# Tuning a Nanobody Against a Putative Phage Head-Tail Adaptor

The target is a putative phage head-tail adaptor: MAECRLNERIIIEELAIIQNSNGFEEEKWHEYYRCWSSFKKVKGSKFIAAKADNAENIVTFTIRYCNKVKILLDIEAINKFRINFKGHYYKLEYVDDYDQGHEWVDLKAKIIS

The starting binder is a nanobody, numbered sequentially along its chain: EVQLLESGGGLVQPGGSLRLSCAASGFTFDFYFMSWVRQAPGKGPEWVSGIHRDGDTTYYARSVEGRFTISRDNSKNTLYLQMNSLRAEDTAVYYCAKGQLGLISTSVRYVDHRGQGTLVTVSS

Modelled complex:
């Protein structure tokens, strides 16, 4: 995309496992990076998407590349982050920095039911 | 290869201070939550303190809160622990500990690697 309209605010949240006063571990999600994005729902070939049960539920958040998103490019890291968009949470499936151009990054995600 | 090299331990009197350092290499230091873990003689490991990747958010065990200060310098790949008002019960081997990628945790269960340790002895 030569020009991307970044009109949707998102919060990328990171996972914390904090031991509470009872000694039990609690999962908590903390704001990692708040940014503007372009939001798209399922696109592309419906024929291929119809063969995959969850393919039509993938959304794309396009954001500008920056140092904060570098960690998300590592496949080991992506399940430690999620996207909060308008109070709904999205599990990251993969992150694409097209041709490693360091301009735009696609965050491919599914809504968490 | 992940390497974590602790230094700064020694013998100190109660009420004294020490500053521990940990030189890190073999991984992208500023991607990881970093911690100090200690192990007193005959005891299991105890998580002491941790610090977020960017250095802004810090976590402390109740036993050390208000006396210890964790910090990091990401440009030098170095983790620090300033220990003030030391007590006999702080006597332990102190380990620099690397967390799992992308995870914040205050539990020894999620330590990925630790160093060789540096001995701190608090005794009159």
């Amino acid at each position: 995309m030569a020009e991307c309209r970044l009109n949707e605010r998102i919060i990328i949240e990171e996972l914390a496992i904090i031991q509470n006063s009872n000694g039990f571990e609690e999962e908590k999600w903390h704001e990692y990076y708040r940014c503007w994005s372009s939001f798209k729902k399922v696109k592309g070939s419906k024929f291929i998407a119809a063969k995959a049960d969850n393919a039509e539920n993938i959304v794309t958040f396009t954001i500008r590349y920056c140092n904060k998103v570098k960690i998300l490019l590592d496949i080991e890291a992506i399940n430690k982050f999620r996207i909060n968009f308008k109070g709904h949470y999205y599990k990251l499936e993969y992150v694409d920095d097209y041709d490693q151009g360091h301009e735009w990054v696609d965050l491919k995600a599914k809504i968490i039911s | 290869e992940v390497q974590l090299l602790e230094s700064g331990g020694g013998l100190v009197q109660p009420g004294g201070s020490l500053r521990l350092s940990c030189a890190a290499s073999g991984f992208t230091f500023d991607f990881y939550f970093m911690s100090w873990v200690r192990q007193a003689p005959g005891k299991g490991p105890e998580w002491v303190s941790g610090i977020h990747r960017d250095g802004d958010t810090t976590y402390y065990a109740r036993s050390v809160e208000g006396r210890f200060t964790i910090s990091r310098d990401n440009s030098k790949n170095t983790l620090y622990l300033q220990m003030n008002s030391l007590r006999a019960e702080d006597t332990a081997v102190y380990y620099c500990a690397k967390g799992q990628l992308g995870l914040i945790s205050t539990s020894v269960r999620y330590v990925d690697h630790r160093g060789q340790g540096t001995l701190v002895t608090v005794s009159s």

Every structure and change in binding described here is a computed prediction rather than a measurement.

## Mutant 1

Problem: Describe the change in predicted affinity resulting from the binder substitutions Tyr59 to Asn and Leu103 to Val.

Solution: Predicted affinity falls sharply, and the starting design remains the incumbent, or best so far. Tyr59 in CDR2 rests on target Ile18, and Leu103 in CDR3 on target Leu15, Ile17 and Lys80. The mutant cannot be placed reliably. Both replacements are smaller and may give up hydrophobic packing, but their effects cannot be separated.

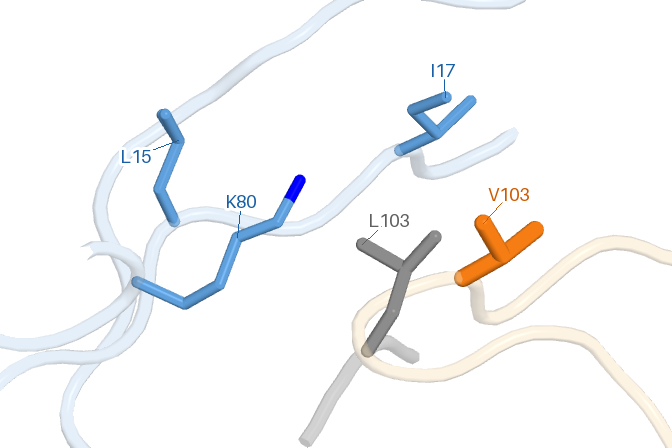
Leu103 to Val, with the old side chain gray, the new one orange, and target Leu15, Ile17 and Lys80 blue. These views use one predicted model apiece and draw its polar contacts as dashes; the discussion ignores those that don't recur across predictions.

## Mutant 2

Problem: Is Thr106 to Ile expected to increase the binder's affinity for the target?

Solution: No; a large decrease is expected. Thr106 in CDR3 pairs backbone to backbone with target Ile17 and hydrogen-bonds to the backbone of target Gln19. No dependable arrangement emerges for the mutant. Isoleucine is similarly branched but bulkier and has no hydroxyl, so losing the Gln19 bond is a plausible cause.

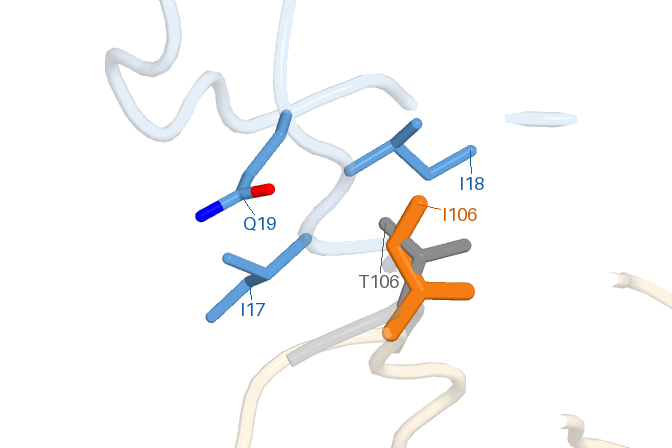
Thr106 to Ile beside target Ile17, Ile18 and Gln19.

## Mutant 3

Problem: Could Leu101 to Pro with Arg109 to Gly cost the binder some of its grip?

Solution: No, the predicted grip tightens, and this CDR3 mutant becomes the incumbent. Leu101 contacts target Ile71, Asp74, Glu76 and Ala77. Proline keeps the last two and adds a backbone hydrogen bond to target Lys80, while Gly109 gives up arginine's salt bridge to target Glu25. Proline may steady the loop, though either substitution could account for the gain.

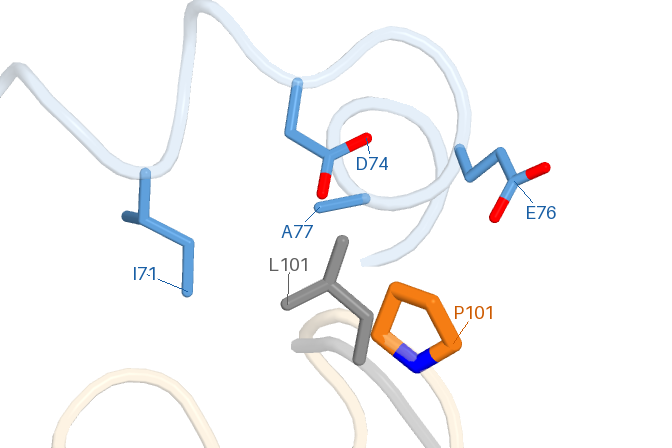
Leu101 to Pro beside target Ile71, Asp74, Glu76 and Ala77.

## Mutant 4

Problem: If we change Pro101 to Asp, does the binder hold onto the target any differently?

Solution: Yes, it is predicted to lose much of its hold. Aspartate brings a negative charge close to target Glu76 and lacks proline's contacts with target Ala77 and Lys80. Hydrogen bonds from binder His52 to target Glu14 and from binder Ile104 to target Leu15 also disappear. Repulsion probably unsettles the wider interface.

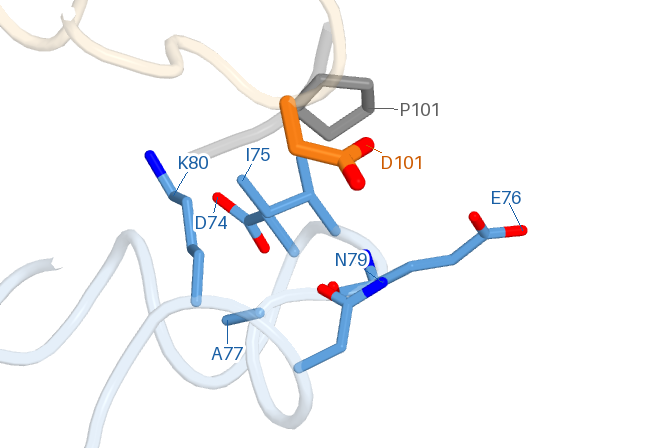
Pro101 to Asp near target Asp74, Glu76, Ala77 and Lys80.

## Mutant 5

Problem: Label the Tyr110 to Ala mutant as gain, loss or neutral for predicted binding.

Solution: A large predicted loss. The ring of Tyr110 in CDR3 lies against target Ile17, whereas alanine makes no lasting contact. Binder Pro101 also loses its bond to target Lys80, suggesting that the ring both covers a hydrophobic surface and supports the loop.

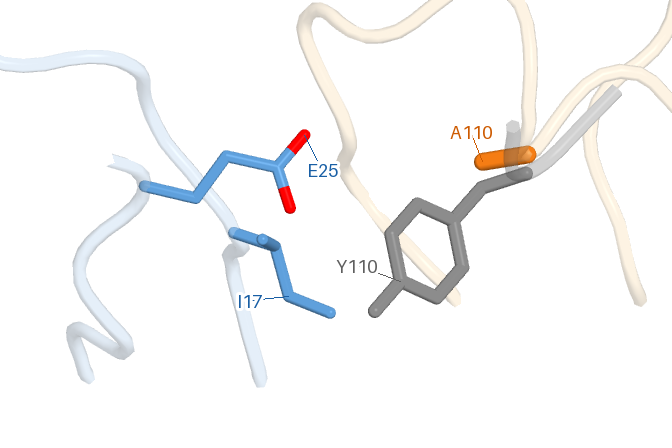
Tyr110 to Ala beside target Ile17 and Glu25.

## Mutant 6

Problem: Describe how predicted affinity responds to Phe31 to Tyr with Pro101 to Leu.

Solution: Predicted affinity drops steeply. Phe31 in CDR1 rests on target Lys70 and Ile71, and Pro101 on target Glu76 and Ala77, but the mutant has no reliable placement. The starting design accommodates Leu101, so the contacts do not explain a loss this large.

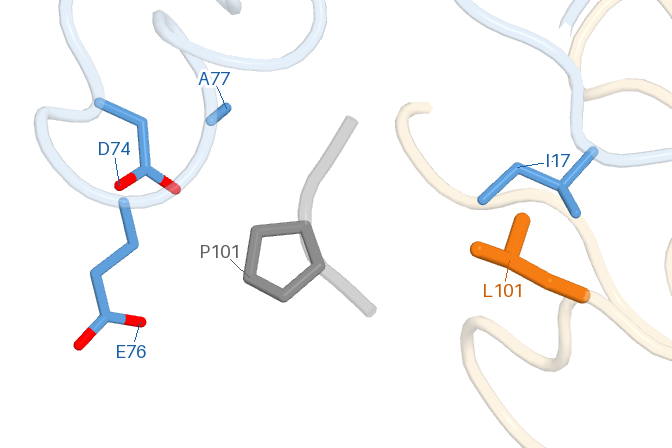
Pro101 to Leu, laid onto the incumbent's pose, with target Ile17, Asp74, Glu76 and Ala77.

## Mutant 7

Problem: Are His52 to Thr and Gly102 to Phe together expected to increase affinity?

Solution: No; a decrease is expected. Thr52 in CDR2 loses histidine's hydrogen bond to target Glu14 and only grazes target His30. In CDR3, glycine's faint contacts give way to a ring pressed against target Ile71, Asp74, Glu76, Ala77, Lys80 and Phe81. Binder Asp54 gains a salt bridge to target Lys68, but binder Phe31 and Pro101 lose some packing. The missing bond or crowding by the ring may outweigh the additions.

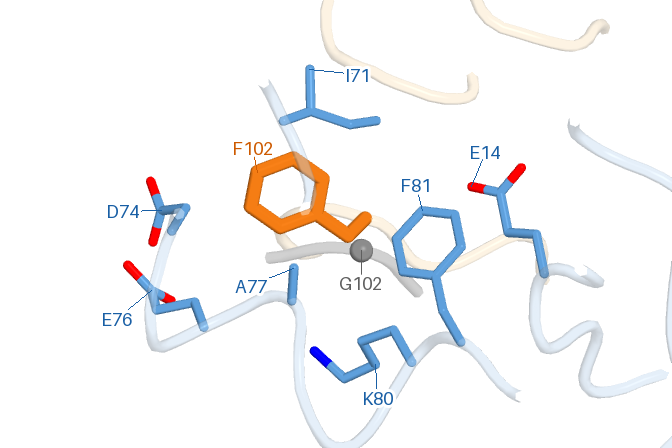
Gly102 to Phe among target Ile71, Asp74, Glu76, Ala77, Lys80 and Phe81.

## Mutant 8

Problem: Could Asp54 to His weaken the binder's grip?

Solution: No, the modelled grip tightens, and His54 joins the incumbent. Aspartate at this CDR2 position has no persistent partner. Histidine settles against target Tyr32 and Lys68, and binder His52 now meets that tyrosine too. A largely neutral ring probably suits this aromatic neighbour better than a carboxylate does.

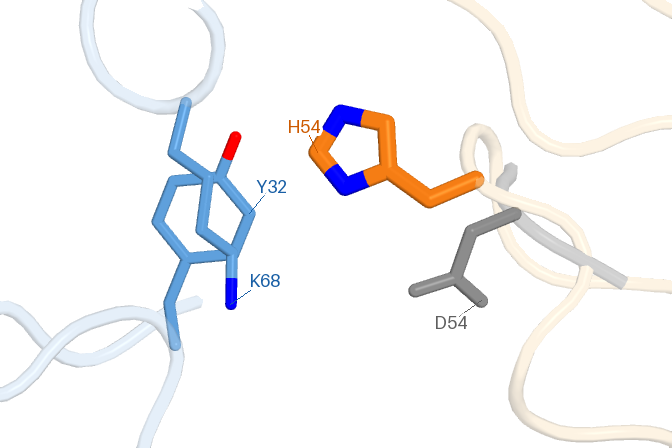
Asp54 to His beside target Tyr32 and Lys68.

## Mutant 9

Problem: If we swap in the Ser105 to Trp mutant, does the hold on the target change?

Solution: Yes, it is predicted to hold on better and becomes the incumbent. Ser105 in CDR3 hydrogen-bonds to the backbone of target Ile17, which tryptophan merely brushes. Elsewhere, binder Arg53 gains packing with target Tyr32 and Phe81. Binder His54 trades its packing for a hydrogen bond to that tyrosine, while binder His52 loses touch with it. The benefit may be indirect, since tryptophan's own contacts do not explain it.

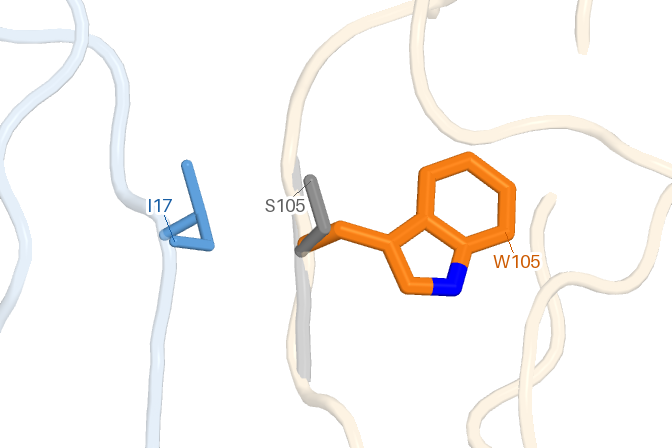
Ser105 to Trp beside target Ile17.

## Mutant 10

Problem: Classify Tyr59 to His as gain, loss or neutral for predicted binding.

Solution: A predicted loss. Tyrosine lies against target Ile18, which histidine hardly reaches, and binder Arg53 and His54 lose their contacts with target Tyr32. A smaller, more polar ring may be a poorer neighbour for the hydrophobic isoleucine.

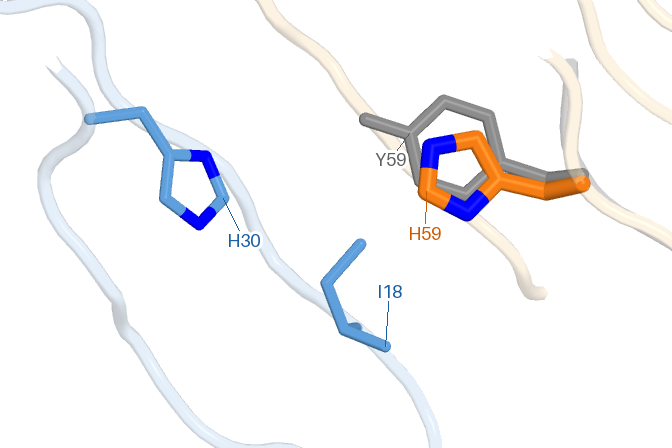
Tyr59 to His beside target Ile18 and His30.

## Mutant 11

Problem: Describe the effect of Gln100 to Glu on predicted affinity.

Solution: Predicted affinity holds about steady, so the incumbent keeps Gln100. Both side chains lie along target Lys80 from this CDR3 position, with glutamate turning a hydrogen bond into a salt bridge. The cost of drawing a charge out of water may offset the added attraction.

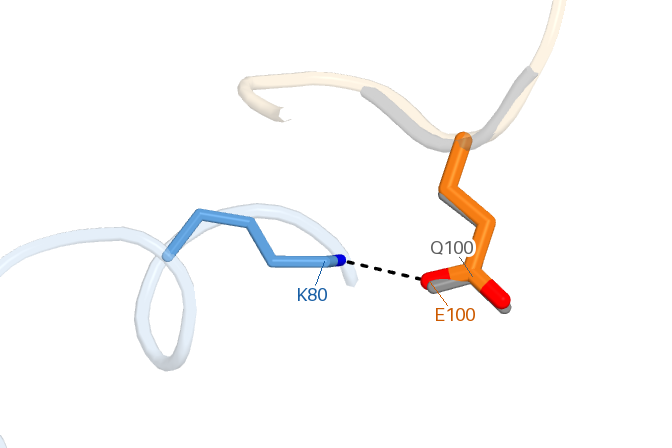
Gln100 to Glu beside target Lys80.

## Mutant 12

Problem: Is Pro101 to Asp with Ile104 to Thr expected to raise affinity?

Solution: No; a large decrease is expected. Asp101 makes no lasting contact. Thr104 in CDR3 keeps isoleucine's packing against target Glu14 and Ala16 and adds a hydrogen bond to that glutamate, but loses the backbone bond to target Leu15. The binder shifts, its Phe31 losing contact as its Arg53 and His54 engage target Asp74. Asp101 alone is very damaging in Mutant 4, so threonine's share is uncertain.

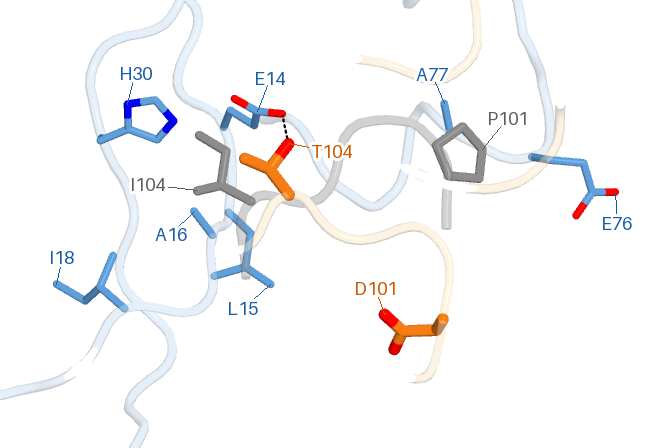
Ile104 to Thr and Pro101 to Asp with target Glu14, Leu15, Ala16, Glu76 and Ala77.

## Mutant 13

Problem: Could Phe31 to Tyr alone cost the binder some grip?

Solution: No, the predicted grip stays much as before, and the incumbent keeps Phe31. The ring still meets target Ile71 and Asp74, although it leaves target Lys70, and binder Tyr59 slips off target Ile18. This tolerance suggests that the loss in Mutant 6 comes from Leu101 or the combination, though the incumbent has since changed.

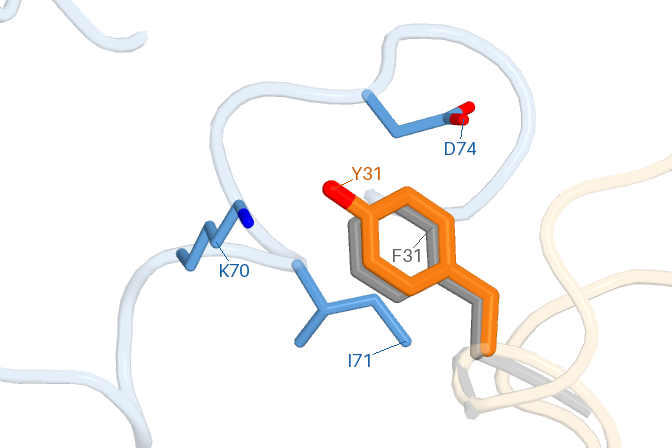
Phe31 to Tyr beside target Lys70, Ile71 and Asp74.

## Mutant 14

Problem: If we change Gly102 to Glu, does the binder hold on any differently?

Solution: Yes, its predicted hold weakens greatly. Gly102 lightly touches target Leu15, Ile71, Lys80 and Phe81, and the mutant yields no trustworthy complex. Glutamate probably forces bulk and charge into a tight, mostly hydrophobic space, consistent with the possible crowding in Mutant 7.

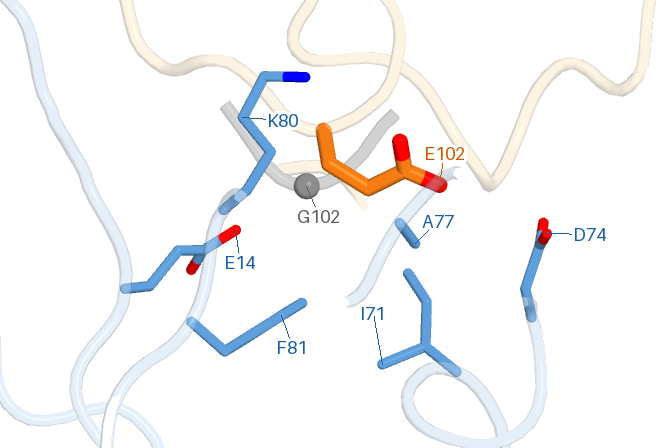
Gly102 to Glu among target Glu14, Ile71, Asp74, Ala77, Lys80 and Phe81.

## Mutant 15

Problem: Label Tyr59 to Phe as gain, loss or neutral for predicted binding.

Solution: Neutral in the prediction, so Tyr59 stays. Phenylalanine only skims target Ile18, as histidine does, so that contact alone cannot explain their different outcomes. The hydroxyl appears dispensable provided a hydrophobic ring remains.

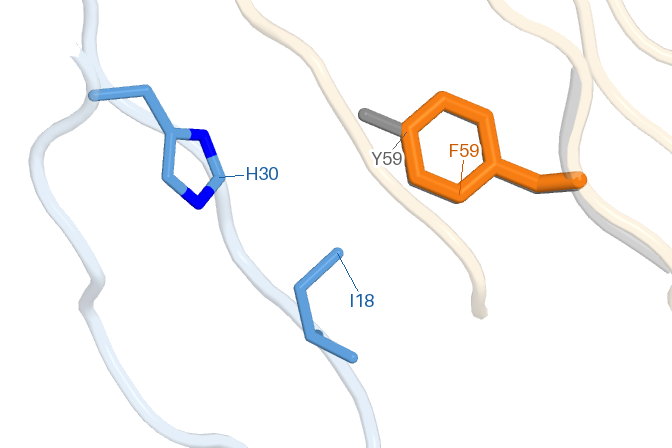
Tyr59 to Phe beside target Ile18 and His30.

## Mutant 16

Problem: Describe the change in predicted affinity from Pro101 to Arg with Ser107 to Lys.

Solution: Predicted affinity falls sharply. Arg101 forms salt bridges with target Asp74 and Glu76 but lacks proline's backbone bond to target Lys80. Lys107, also in CDR3, replaces serine's hydrogen bond to target Glu25 with a salt bridge. These attractive contacts do not explain the loss. Long, flexible side chains may be costly to order, but neither substitution is tested alone.

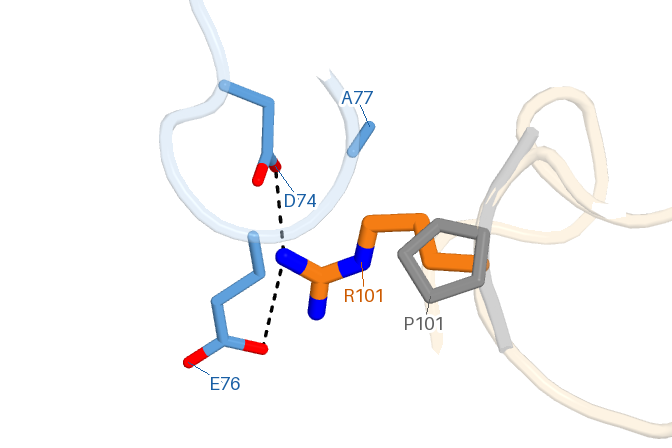
Pro101 to Arg beside target Asp74, Glu76 and Ala77.

## Mutant 17

Problem: Is Arg53 to Ile expected to increase affinity?

Solution: No; little change is expected, and Arg53 stays. This CDR2 arginine forms a salt bridge with target Glu14 and lies against target Tyr32, Ile71 and Phe81. Isoleucine retains only the tyrosine contact, but binder His52 and His54 gain packing on the same ring, which may compensate.

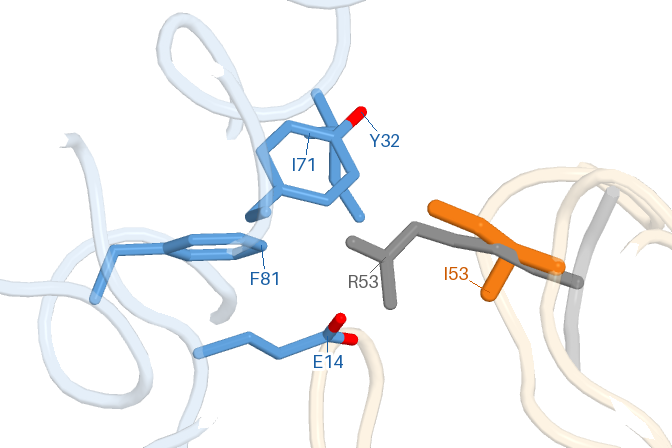
Arg53 to Ile with target Glu14, Tyr32, Ile71 and Phe81.

## Mutant 18

Problem: Could Leu103 to Ile cost the binder some of its grip?

Solution: Yes, the predicted grip loosens. Both isomers touch target Leu15, Ile17 and Lys80, so the partners alone offer no explanation. Isoleucine branches closer to the backbone, as does valine in Mutant 1, and that shape may fit less well.

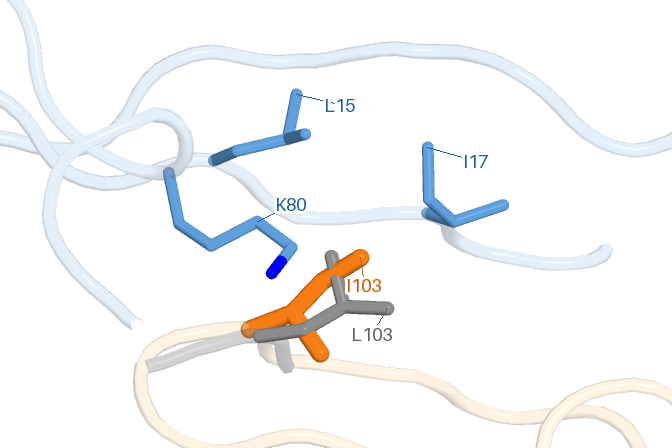
Leu103 to Ile beside target Leu15, Ile17 and Lys80.

## What this target wants from a binder

The best design overall is Mutant 9: EVQLLESGGGLVQPGGSLRLSCAASGFTFDFYFMSWVRQAPGKGPEWVSGIHRHGDTTYYARSVEGRFTISRDNSKNTLYLQMNSLRAEDTAVYYCAKGQPGLIWTSVGYVDHRGQGTLVTVSS

It carries Asp54 to His, Leu101 to Pro, Ser105 to Trp and Arg109 to Gly. It is predicted to bind far better than the starting design, with a confidently modelled interface.

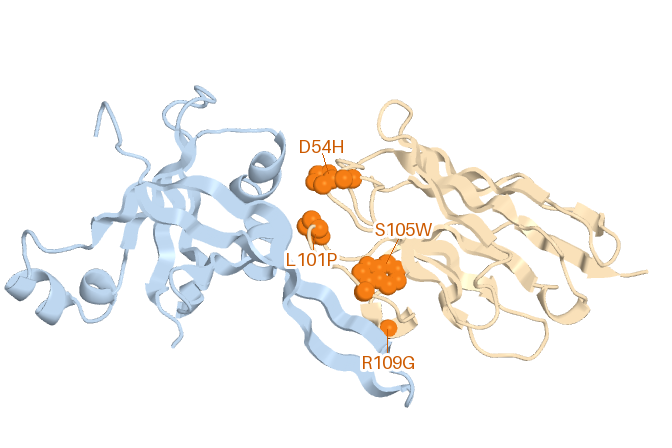
The final complex, with the target pale blue, the binder pale orange and side chains that differ from the start as orange spheres.

The predictions favor a CDR3 that runs along the target strand, with binder Ile104 and Thr106 making backbone bonds to target Leu15 and Ile17. Around this pairing, they favor leucine at binder position 103, threonine's hydroxyl at 106 and the tyrosine ring at 110. Facing the target's helical patch, they favor Pro101 and a tiny Gly102 in the binder, with glutamine or glutamate at 100 to meet target Lys80. Binder Trp105 is preferred to serine for unclear reasons.

Outside CDR3, the predictions favor binder His54 beside target Tyr32, and phenylalanine or tyrosine at binder positions 31 and 59. Position 53 accepts arginine or isoleucine, while the case for binder His52 and Ser107 as hydrogen-bond partners rests on paired substitutions only.

The predictions disfavor acidic side chains at binder positions 101 and 102, branching near the backbone at 103, isoleucine at 106, histidine at 59 and removal of the ring at 110. They also give no reason to chase charge pairs, since no mutant that adds a salt bridge improves predicted binding.